Amino acid substitutions in a nanobody against a bacterial sulfur carrier protein

The surface covered by the binder comprised a helix bearing acidic, amide and hydrophobic side chains, a neighbouring strand and loop, and a basic patch on another helix. It belonged to the target, the sulfur carrier subunit of a bacterial molybdopterin synthase. The binder was a nanobody, a single antibody domain with three variable loops, CDR1 to CDR3, on a supporting framework.

Target sequence: MRSRNMMVITAKFFATFREVVGTNNLEMHVDRRAVVSNIIDVLEQQYPAFEGRLRKLALVAVNETYVQRQQKLQPKDVVAFFPPVSGG

Starting nanobody sequence: QVQLQESGGGLVQPGGSLRLSCAASGRSISNYNASWFRQAPGKEREFVAVAFSDGGLTFYADSVQGRFTVSRDDAKNTVYLQMNSLKPEDTAVYYCAIARRRRGDKLETYWGQGTQVTVSA

Predicted complex (target, then binder):
């Protein structure tokens, strides 16, 4: 077993994304090599009511800085997901 | 058509081990994320573990981290779940699933029929 290859991050959800998950934030145990797109894939599988919107539409911030989906994560990162404004 | 066949479930004592297998047919799993979910009676299906298609990355639910290991053998078109230090609360039907992003970022998911794991004295 290689549990030391894992890390904990916090996913935060805003607006309608929070309603899908039913809470503001979740702690996740993820591979230390994880990028944002990996987190999104697991969340979409875990919460099918996202219906692809987290993947397709979310604006993503890591520690309050906007990032792309390829952003590599670090232990204790806070990954925030915001729905986009209407129309765009 | 994609078909997933789970096997390896059964009755086991607390502290014991089981290895689940999920054989895929009809399509190669090489570009799919491969995952395990479980559903105990009266509960919603819950995530257990995933082996991503690239990079060999794995994620685990808090309740199984350190005890379960997901792996994949793309050459055999098979996904595995090694379950160690089993507890009565691990009793559930275990489902294999494969998923990938399609055009437009939608997650396409296929599910197996499940295999029963029962952990009791």
């Amino acid at each position: 077993m290689r549990s030391r290859n894992m890390m904990v991050i916090t996913a935060k959800f805003f607006a309608t994304f929070r309603e899908v998950v039913g809470t503001n934030n979740l702690e996740m145990h993820v591979d230390r090599r994880a990028v944002v797109s990996n987190i999104i894939d697991v969340l979409e599988q875990q919460y099918p009511a996202f219906e692809g919107r987290l993947r397709k539409l979310a604006l993503v911030a890591v520690n309050e800085t906007y990032v792309q989906r390829q952003q590599k994560l670090q232990p204790k990162d806070v990954v925030a997901f915001f729905p986009p404004v209407s129309g765009g | 058509q994609v078909q997933l066949q789970e096997s390896g479930g059964g009755l086991v004592q607390p502290g014991g081990s089981l290895r689940l297998s999920c054989a895929a047919s009809g399509r190669s799993i090489s570009n799919y994320n491969a995952s395990w979910f479980r559903q105990a009676p009266g509960k919603e299906r819950e995530f257990v573990a995933v082996a991503f298609s690239d990079g060999g990355l794995t994620f685990y639910a808090d309740s199984v981290q350190g005890r379960f290991t997901v792996s994949r053998d793309d050459a055999k078109n098979t996904v595995y779940l090694q379950m160690n230090s089993l507890k009565p609360e691990d009793t559930a039907v275990y489902y294999c699933a494969i998923a990938r992003r399609r055009r437009g970022d939608k997650l396409e998911t296929y599910w197996g029929q499940g295999t029963q794991v029962t952990v009791s004295a």

Residues were numbered sequentially along each chain, without an antibody numbering scheme. All structures and outcomes here came from computation, and no affinity was measured. Each mutant was made from, and compared with, the running best, initially the starting design.

In that design, CDR2 lay along the target's Val30 to Ala34 and reached Asn38 and Val42 on the main helix. CDR1 hydrogen bonded to the target's Asp41 and Gln45, while CDR3 met Asp41, Glu44, Gln45, Arg55 and Lys56.

The first mutant had tyrosine in place of Leu107, in CDR3, and was expected to be a stronger binder. Leucine had rested against the target's Glu44 and Gln45. Tyrosine lay against Asp41, Glu44 and Arg55 and hydrogen bonded to Asp41 and Arg55. A ring tipped with a hydroxyl, able both to donate and to accept hydrogen bonds, probably suited this mixture of charges. The mutant became the running best.

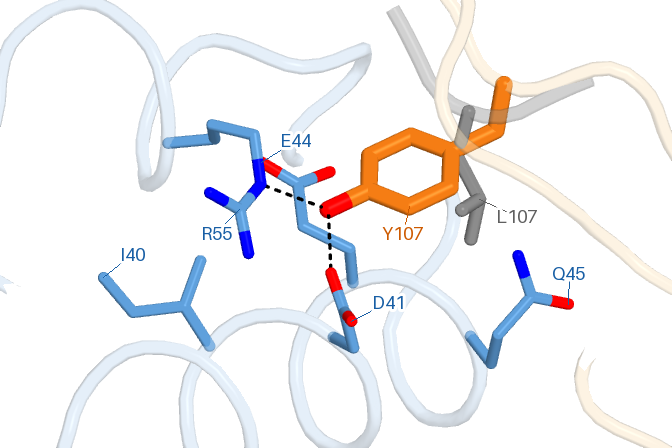
Tyrosine in place of Leu107 near the target's Asp41, Glu44 and Arg55, with the old side chain gray, the new one orange and target residues blue. In every panel, a dashed line is a polar contact in that particular model; the text follows the consensus of the predictions, so the two can differ.

With isoleucine in place of Asp105, also in CDR3, predicted binding was essentially unchanged. Both side chains touched the target's Gly52 and Lys56, so the negative charge apparently contributed little, despite the lysine nearby. Asp105 was kept.

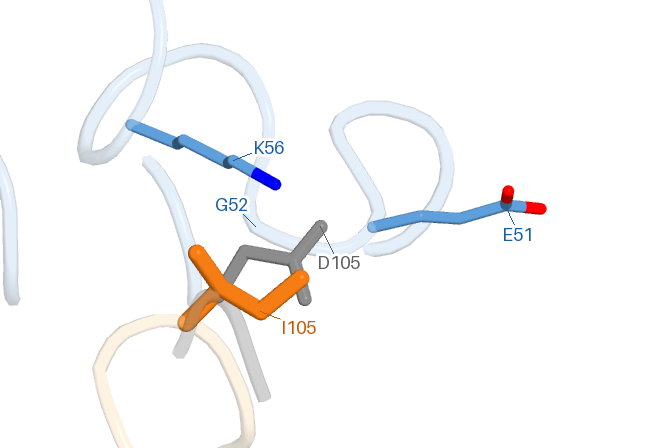
Isoleucine in place of Asp105, with the target's Glu51, Gly52 and Lys56.

Proline in place of Thr58, in CDR2, gave a much poorer predicted binder. Threonine had hydrogen bonded to the target's Asp31, including backbone to backbone, whereas the mutant could not be placed reliably on the target. Proline lacks an amide hydrogen and restricts the main chain, either of which could have disrupted that pairing.

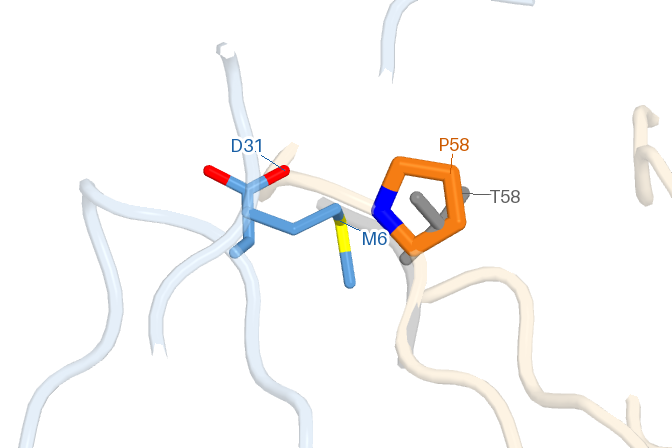
Proline in place of Thr58, superimposed on the earlier pose, with the target's Met6 and Asp31.

Leucine in place of Phe59, the adjacent CDR2 residue, reduced predicted binding. The ring had spanned the target's Val30, Asp31, Ala34, Asn38, Ile39 and Val42. Leucine reached Met28, Val30 and Val42. The binder's Asn33 gained a hydrogen bond to Asp41, but Thr58 lost one to Asp31. Leucine may have fitted less well between strand and helix, and Phe59 stayed.

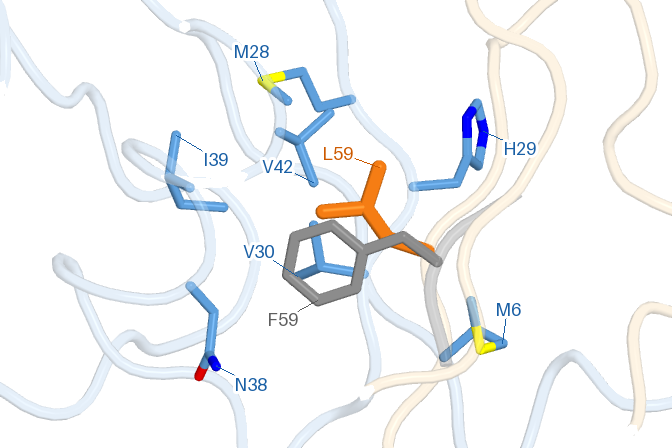
Leucine in place of Phe59, with target residues including Met28, Val30, Asn38 and Val42.

The mutant with asparagine in place of Ala99, in CDR3, was expected to be a weaker binder. Either residue touched the target's Gln45, and the larger amide found no hydrogen bond across the interface. Elsewhere, the binder's Phe52 gained contact with Asp41 and Phe59 lost contact with Asp31, suggesting a small, unhelpful shift. Alanine was retained.

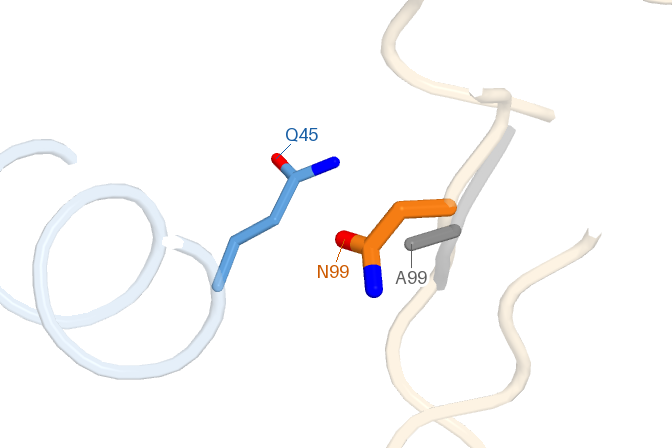
Asparagine in place of Ala99, with the target's Gln45.

Predicted binding fell sharply with arginine in place of Leu57, in CDR2. Leucine had lain against the target's Asp31 and Arg33, but the mutant had no dependable binding orientation. Although arginine might have paired with Asp31, repulsion from Arg33 or the loss of a compact hydrophobic contact plausibly mattered more.

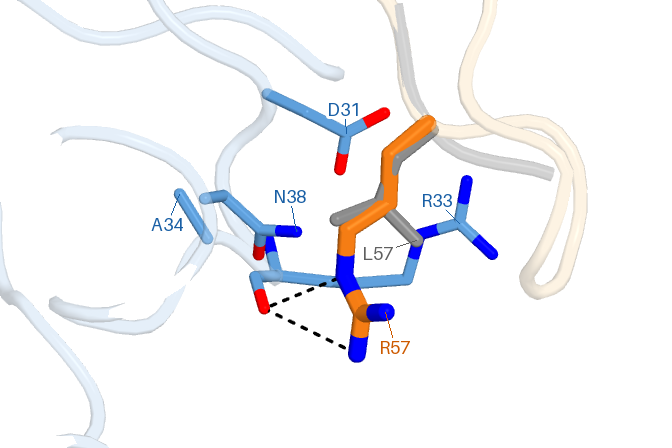
Arginine in place of Leu57, with the target's Asp31, Arg33, Ala34 and Asn38.

Arginine in place of Tyr107 produced a far poorer predicted binder. The tyrosine's hydrogen bonds to the target's Asp41 and Arg55 vanished, and arginine only grazed Glu44. Phe52 of the binder gained contact with Asp41, but Thr58 and Phe59 lost their hold on Asp31. Nearby acidic residues were not enough to favor a positive charge, perhaps because Arg55 shared the site.

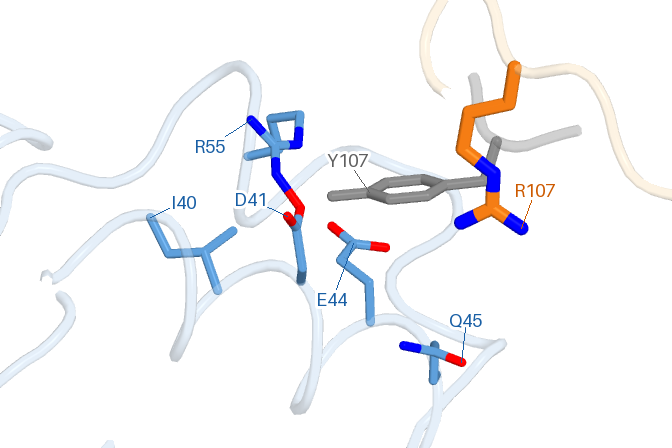
Arginine in place of Tyr107, with the target's Asp41, Glu44, Gln45 and Arg55.

With tyrosine in place of Arg101, in CDR3, the nanobody was expected to be a much weaker binder. Arg101 had lain against the target's Arg55 despite their like charges, yet removing that apparent conflict left no trustworthy model of the complex. Arginine had formed a salt bridge with Asp41 in the starting design, so attraction to that acidic area may still have counted.

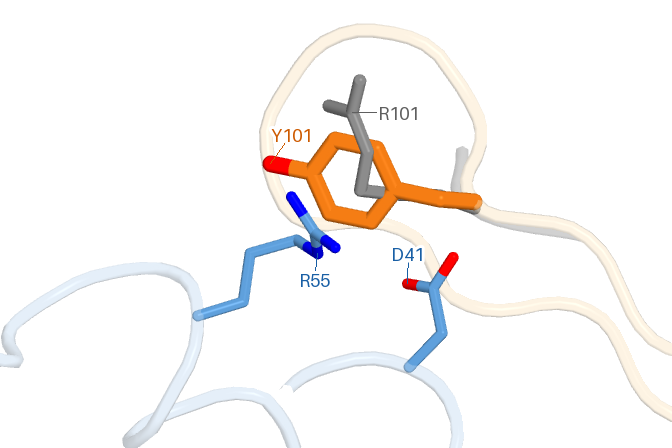
Tyrosine in place of Arg101, superimposed on the earlier pose, with the target's Asp41 and Arg55.

Arginine in place of Thr109, further along CDR3, greatly reduced predicted binding. Threonine had merely brushed the target's Gln45, yet the mutant's position on the target became uncertain. So slight a contact did not explain the loss, which might have involved the shape of the loop.

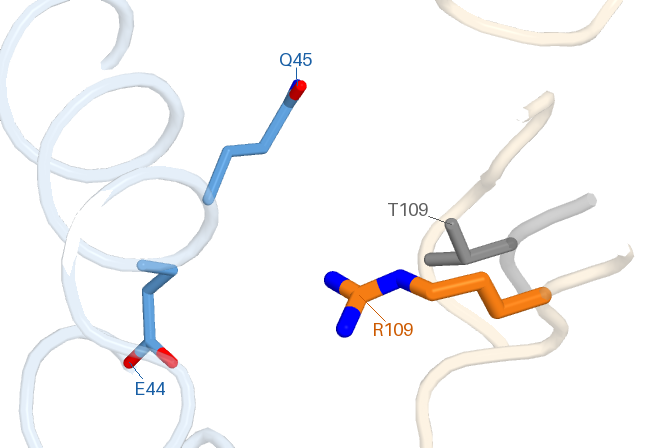
Arginine in place of Thr109, with the target's Glu44 and Gln45.

Tryptophan in place of Phe52, in CDR2, made a much poorer predicted binder. Phenylalanine had sat against Asn38 and Val42 on the target's main helix, and no convincing complex emerged with tryptophan. The larger double ring may not have matched this surface. The running best remained the Tyr107 design.

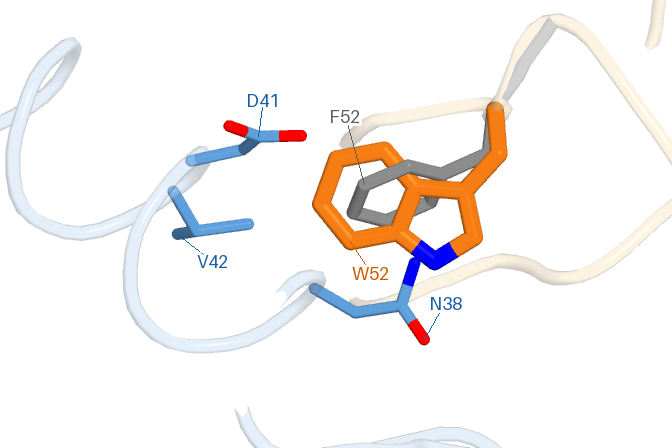
Tryptophan in place of Phe52, superimposed on the earlier pose, with the target's Asn38, Asp41 and Val42.

Glutamate in place of Asp105 left predicted binding about the same and was not adopted. The longer acid touched the target's Gly52 and Lys56 as before, without forming a salt bridge, while the binder's Phe52 gained contact with Asp41. Together with the isoleucine mutant, this suggested a tolerant position.

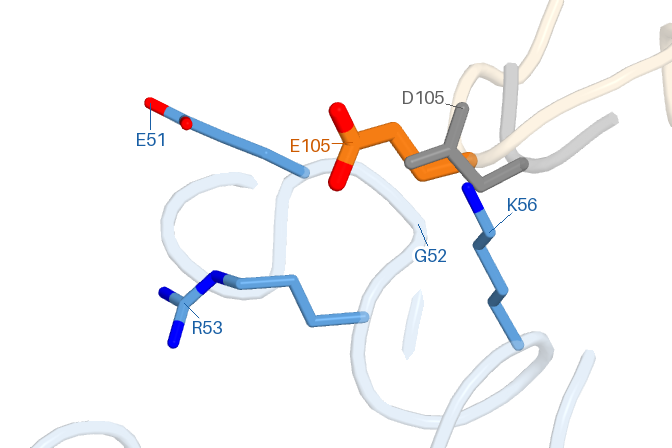
Glutamate in place of Asp105, with the target's Glu51, Gly52, Arg53 and Lys56.

The mutant carrying phenylalanine in place of Val50, in CDR2, was neither a better nor a poorer predicted binder. Valine had scarcely reached the target's Val42, whereas the ring met both Val42 and Gln45, and the binder's Phe52 gained Asp41. However, Phe59 lost contact with Asp31, and Tyr107 no longer lay against Arg55. Gains and losses seemed to cancel, and Val50 stayed.

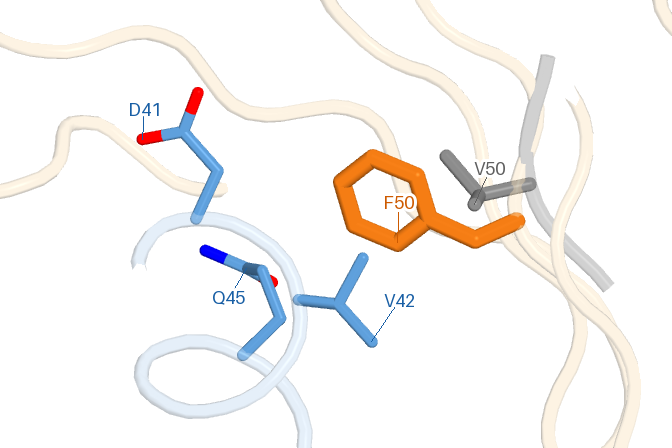
Phenylalanine in place of Val50, with the target's Asp41, Val42 and Gln45.

With histidine in place of Phe52, predicted binding was severely reduced. The contacts with the target's Asn38 and Val42 gave way to a poorly defined complex. Histidine is smaller and more polar than phenylalanine, and tryptophan had fared similarly, so aromatic character alone appeared insufficient.

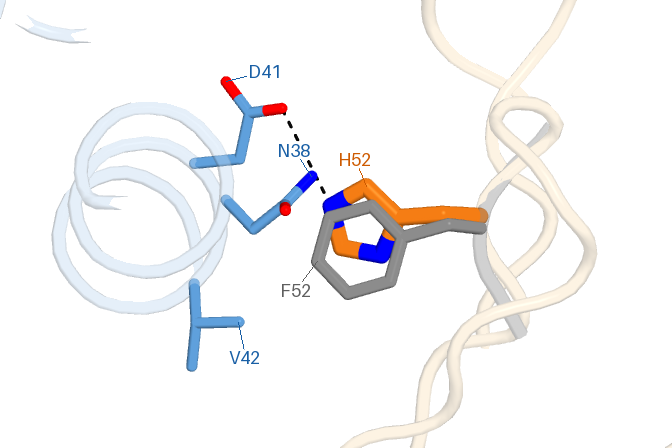
Histidine in place of Phe52, superimposed on the earlier pose, with the target's Asn38, Asp41 and Val42.

Leucine in place of Thr58 improved predicted binding. The backbone hydrogen bonds to the target's Asp31 persisted, as leucine, unlike proline, retains its amide hydrogen. The binder's Leu57 gained contact with Ala34, while Tyr107 ceased to lie against Arg55. These changes did not clearly explain the gain, although CDR2 may have seated better. This mutant, with Leu58 and Tyr107, became the running best.

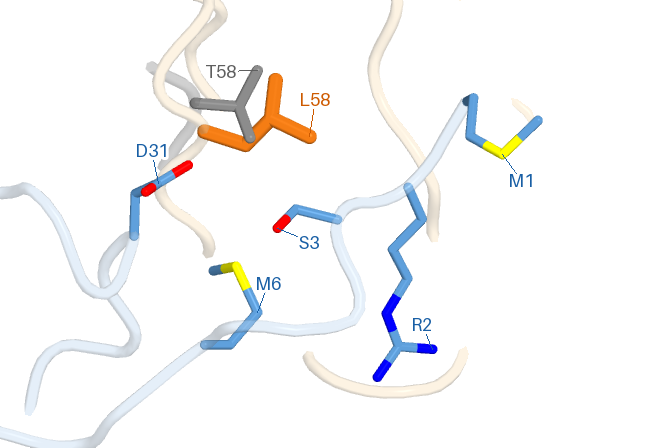
Leucine in place of Thr58, with target residues including Met1, Met6 and Asp31.

The mutant with glycine in place of Phe59 was expected to be a stronger binder. The ring's contacts with the target's Val30, Ala34, Asn38, Ile39 and Val42 gave way to glancing ones with Met6, His29 and Val30. Leu57 lost Ala34, and Leu58 lost a hydrogen bond to Asp31 while keeping the backbone pairing. In exchange, the binder's Asn33 hydrogen bonded to Asp41, its framework Arg45 made a backbone hydrogen bond to Gln46, and Tyr107 regained its contact with Arg55.

Removing the side chain altogether may have let the nanobody settle differently, which the still bulky leucine had perhaps prevented, although that earlier mutant also lacked Leu58. Gly59 was carried forward into the running best.

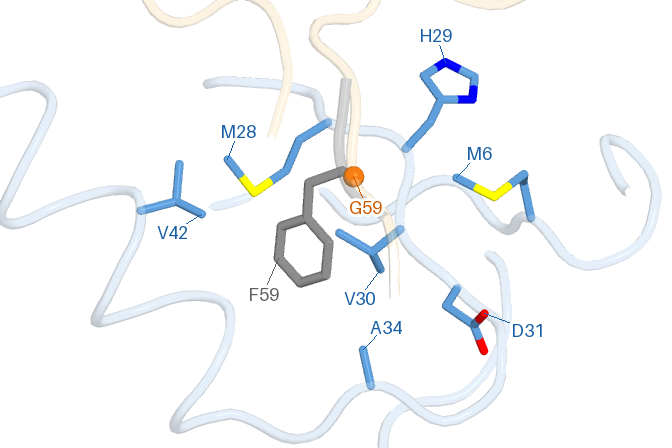
Glycine in place of Phe59, with target residues including Met6, His29, Val30 and Val42.

Phenylalanine in place of Leu58 gave a far poorer predicted binder. Leucine had paired its backbone with the target's Asp31, but the mutant could not be positioned with any certainty. Phenylalanine can make the same backbone bond, so the contacts left the result unexplained; the rigid ring may have disturbed the local conformation.

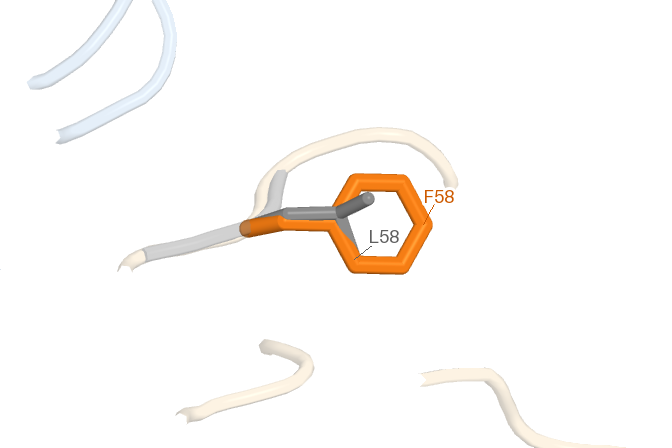
Phenylalanine in place of Leu58, superimposed on the earlier pose, with no target residue near enough to draw.

Predicted binding was effectively unaltered by arginine in place of Gly104, in CDR3. Neither residue made a persistent contact with the target, so the added side chain probably faced solvent. Gly104 was kept.

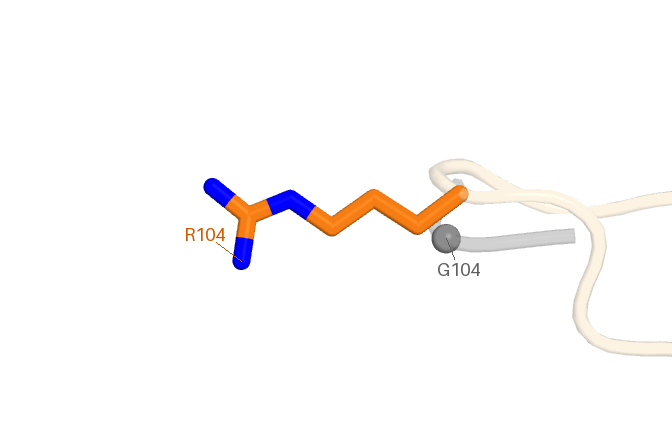
Arginine in place of Gly104, with no target residue near enough to draw.

With leucine in place of Phe52, the nanobody was expected to be a far weaker binder. Leucine still touched the target's Asn38 but no longer reached Val42. The binder's Arg45 and Phe47 lost their backbone hydrogen bonds to Gln46, despite new contacts of Phe47 with Gln46 and Tyr107 with Gly52. Taken with tryptophan and histidine, this suggested that the site needed both the shape and the nonpolar face of phenylalanine.

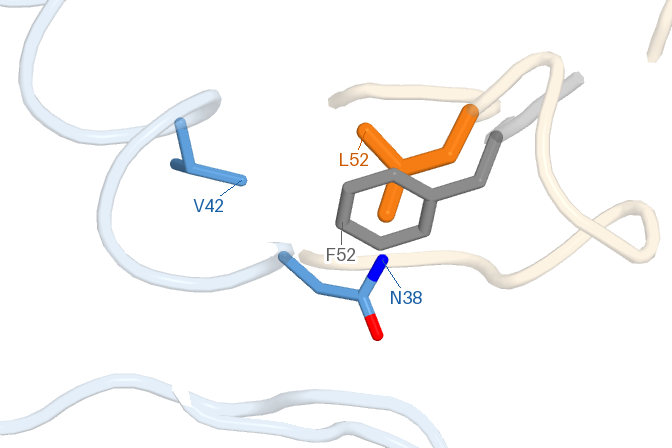
Leucine in place of Phe52, with the target's Asn38 and Val42.

Aspartate in place of Asn33, in CDR1, reduced predicted binding. Asparagine had hydrogen bonded to the target's Asp41. Aspartate, similar in size but lacking the donor group, put one negative charge beside another, and repulsion was the likely cost. Asn33 was retained.

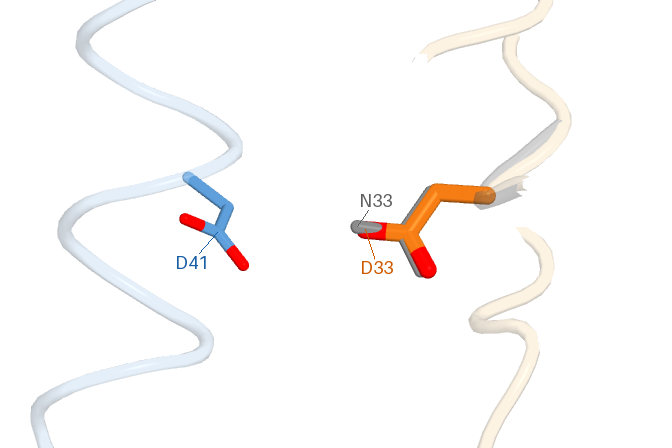
Aspartate in place of Asn33, with the target's Asp41.

The best design overall carried three substitutions: leucine in place of Thr58, glycine in place of Phe59 and tyrosine in place of Leu107. It was a far better predicted binder than the starting nanobody, and its interface was modelled with confidence.

Final nanobody sequence: QVQLQESGGGLVQPGGSLRLSCAASGRSISNYNASWFRQAPGKEREFVAVAFSDGGLLGYADSVQGRFTVSRDDAKNTVYLQMNSLKPEDTAVYYCAIARRRRGDKYETYWGQGTQVTVSA

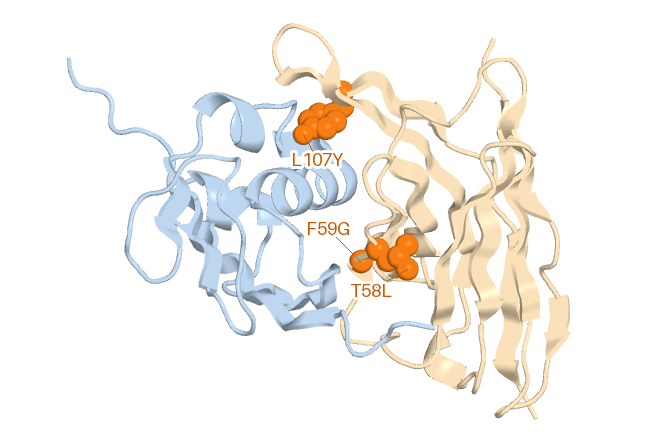
The whole final complex, with the target pale blue, the binder pale orange and the side chains differing from the start shown as orange spheres.

On the target's main helix and basic patch, the predictions favored tyrosine at binder position 107 to bridge Asp41 and Arg55, a neutral hydrogen bond donor at 33 facing Asp41, and phenylalanine at 52 against Asn38 and Val42. They also favored keeping a small residue at 99, arginine at 101 and threonine at 109. Along the strand and loop, they favored leucine at 57, leucine at 58 with its backbone paired to Asp31, and glycine at 59. Framework residues completed the modelled interface, with Phe37, Arg45 and Phe47 meeting the helix and Tyr60 pairing with the backbone of the target's His29.

Positions 50, 104 and 105 tolerated the substitutions tried, without predicted benefit. The changes to avoid were arginine at 57, 107 or 109, an acid at 33, proline or phenylalanine at 58, leucine at 59, asparagine at 99, tyrosine at 101, and every replacement tried for Phe52. Overall, the predictions favored matched shapes and intact hydrogen bonds over added bulk or charge.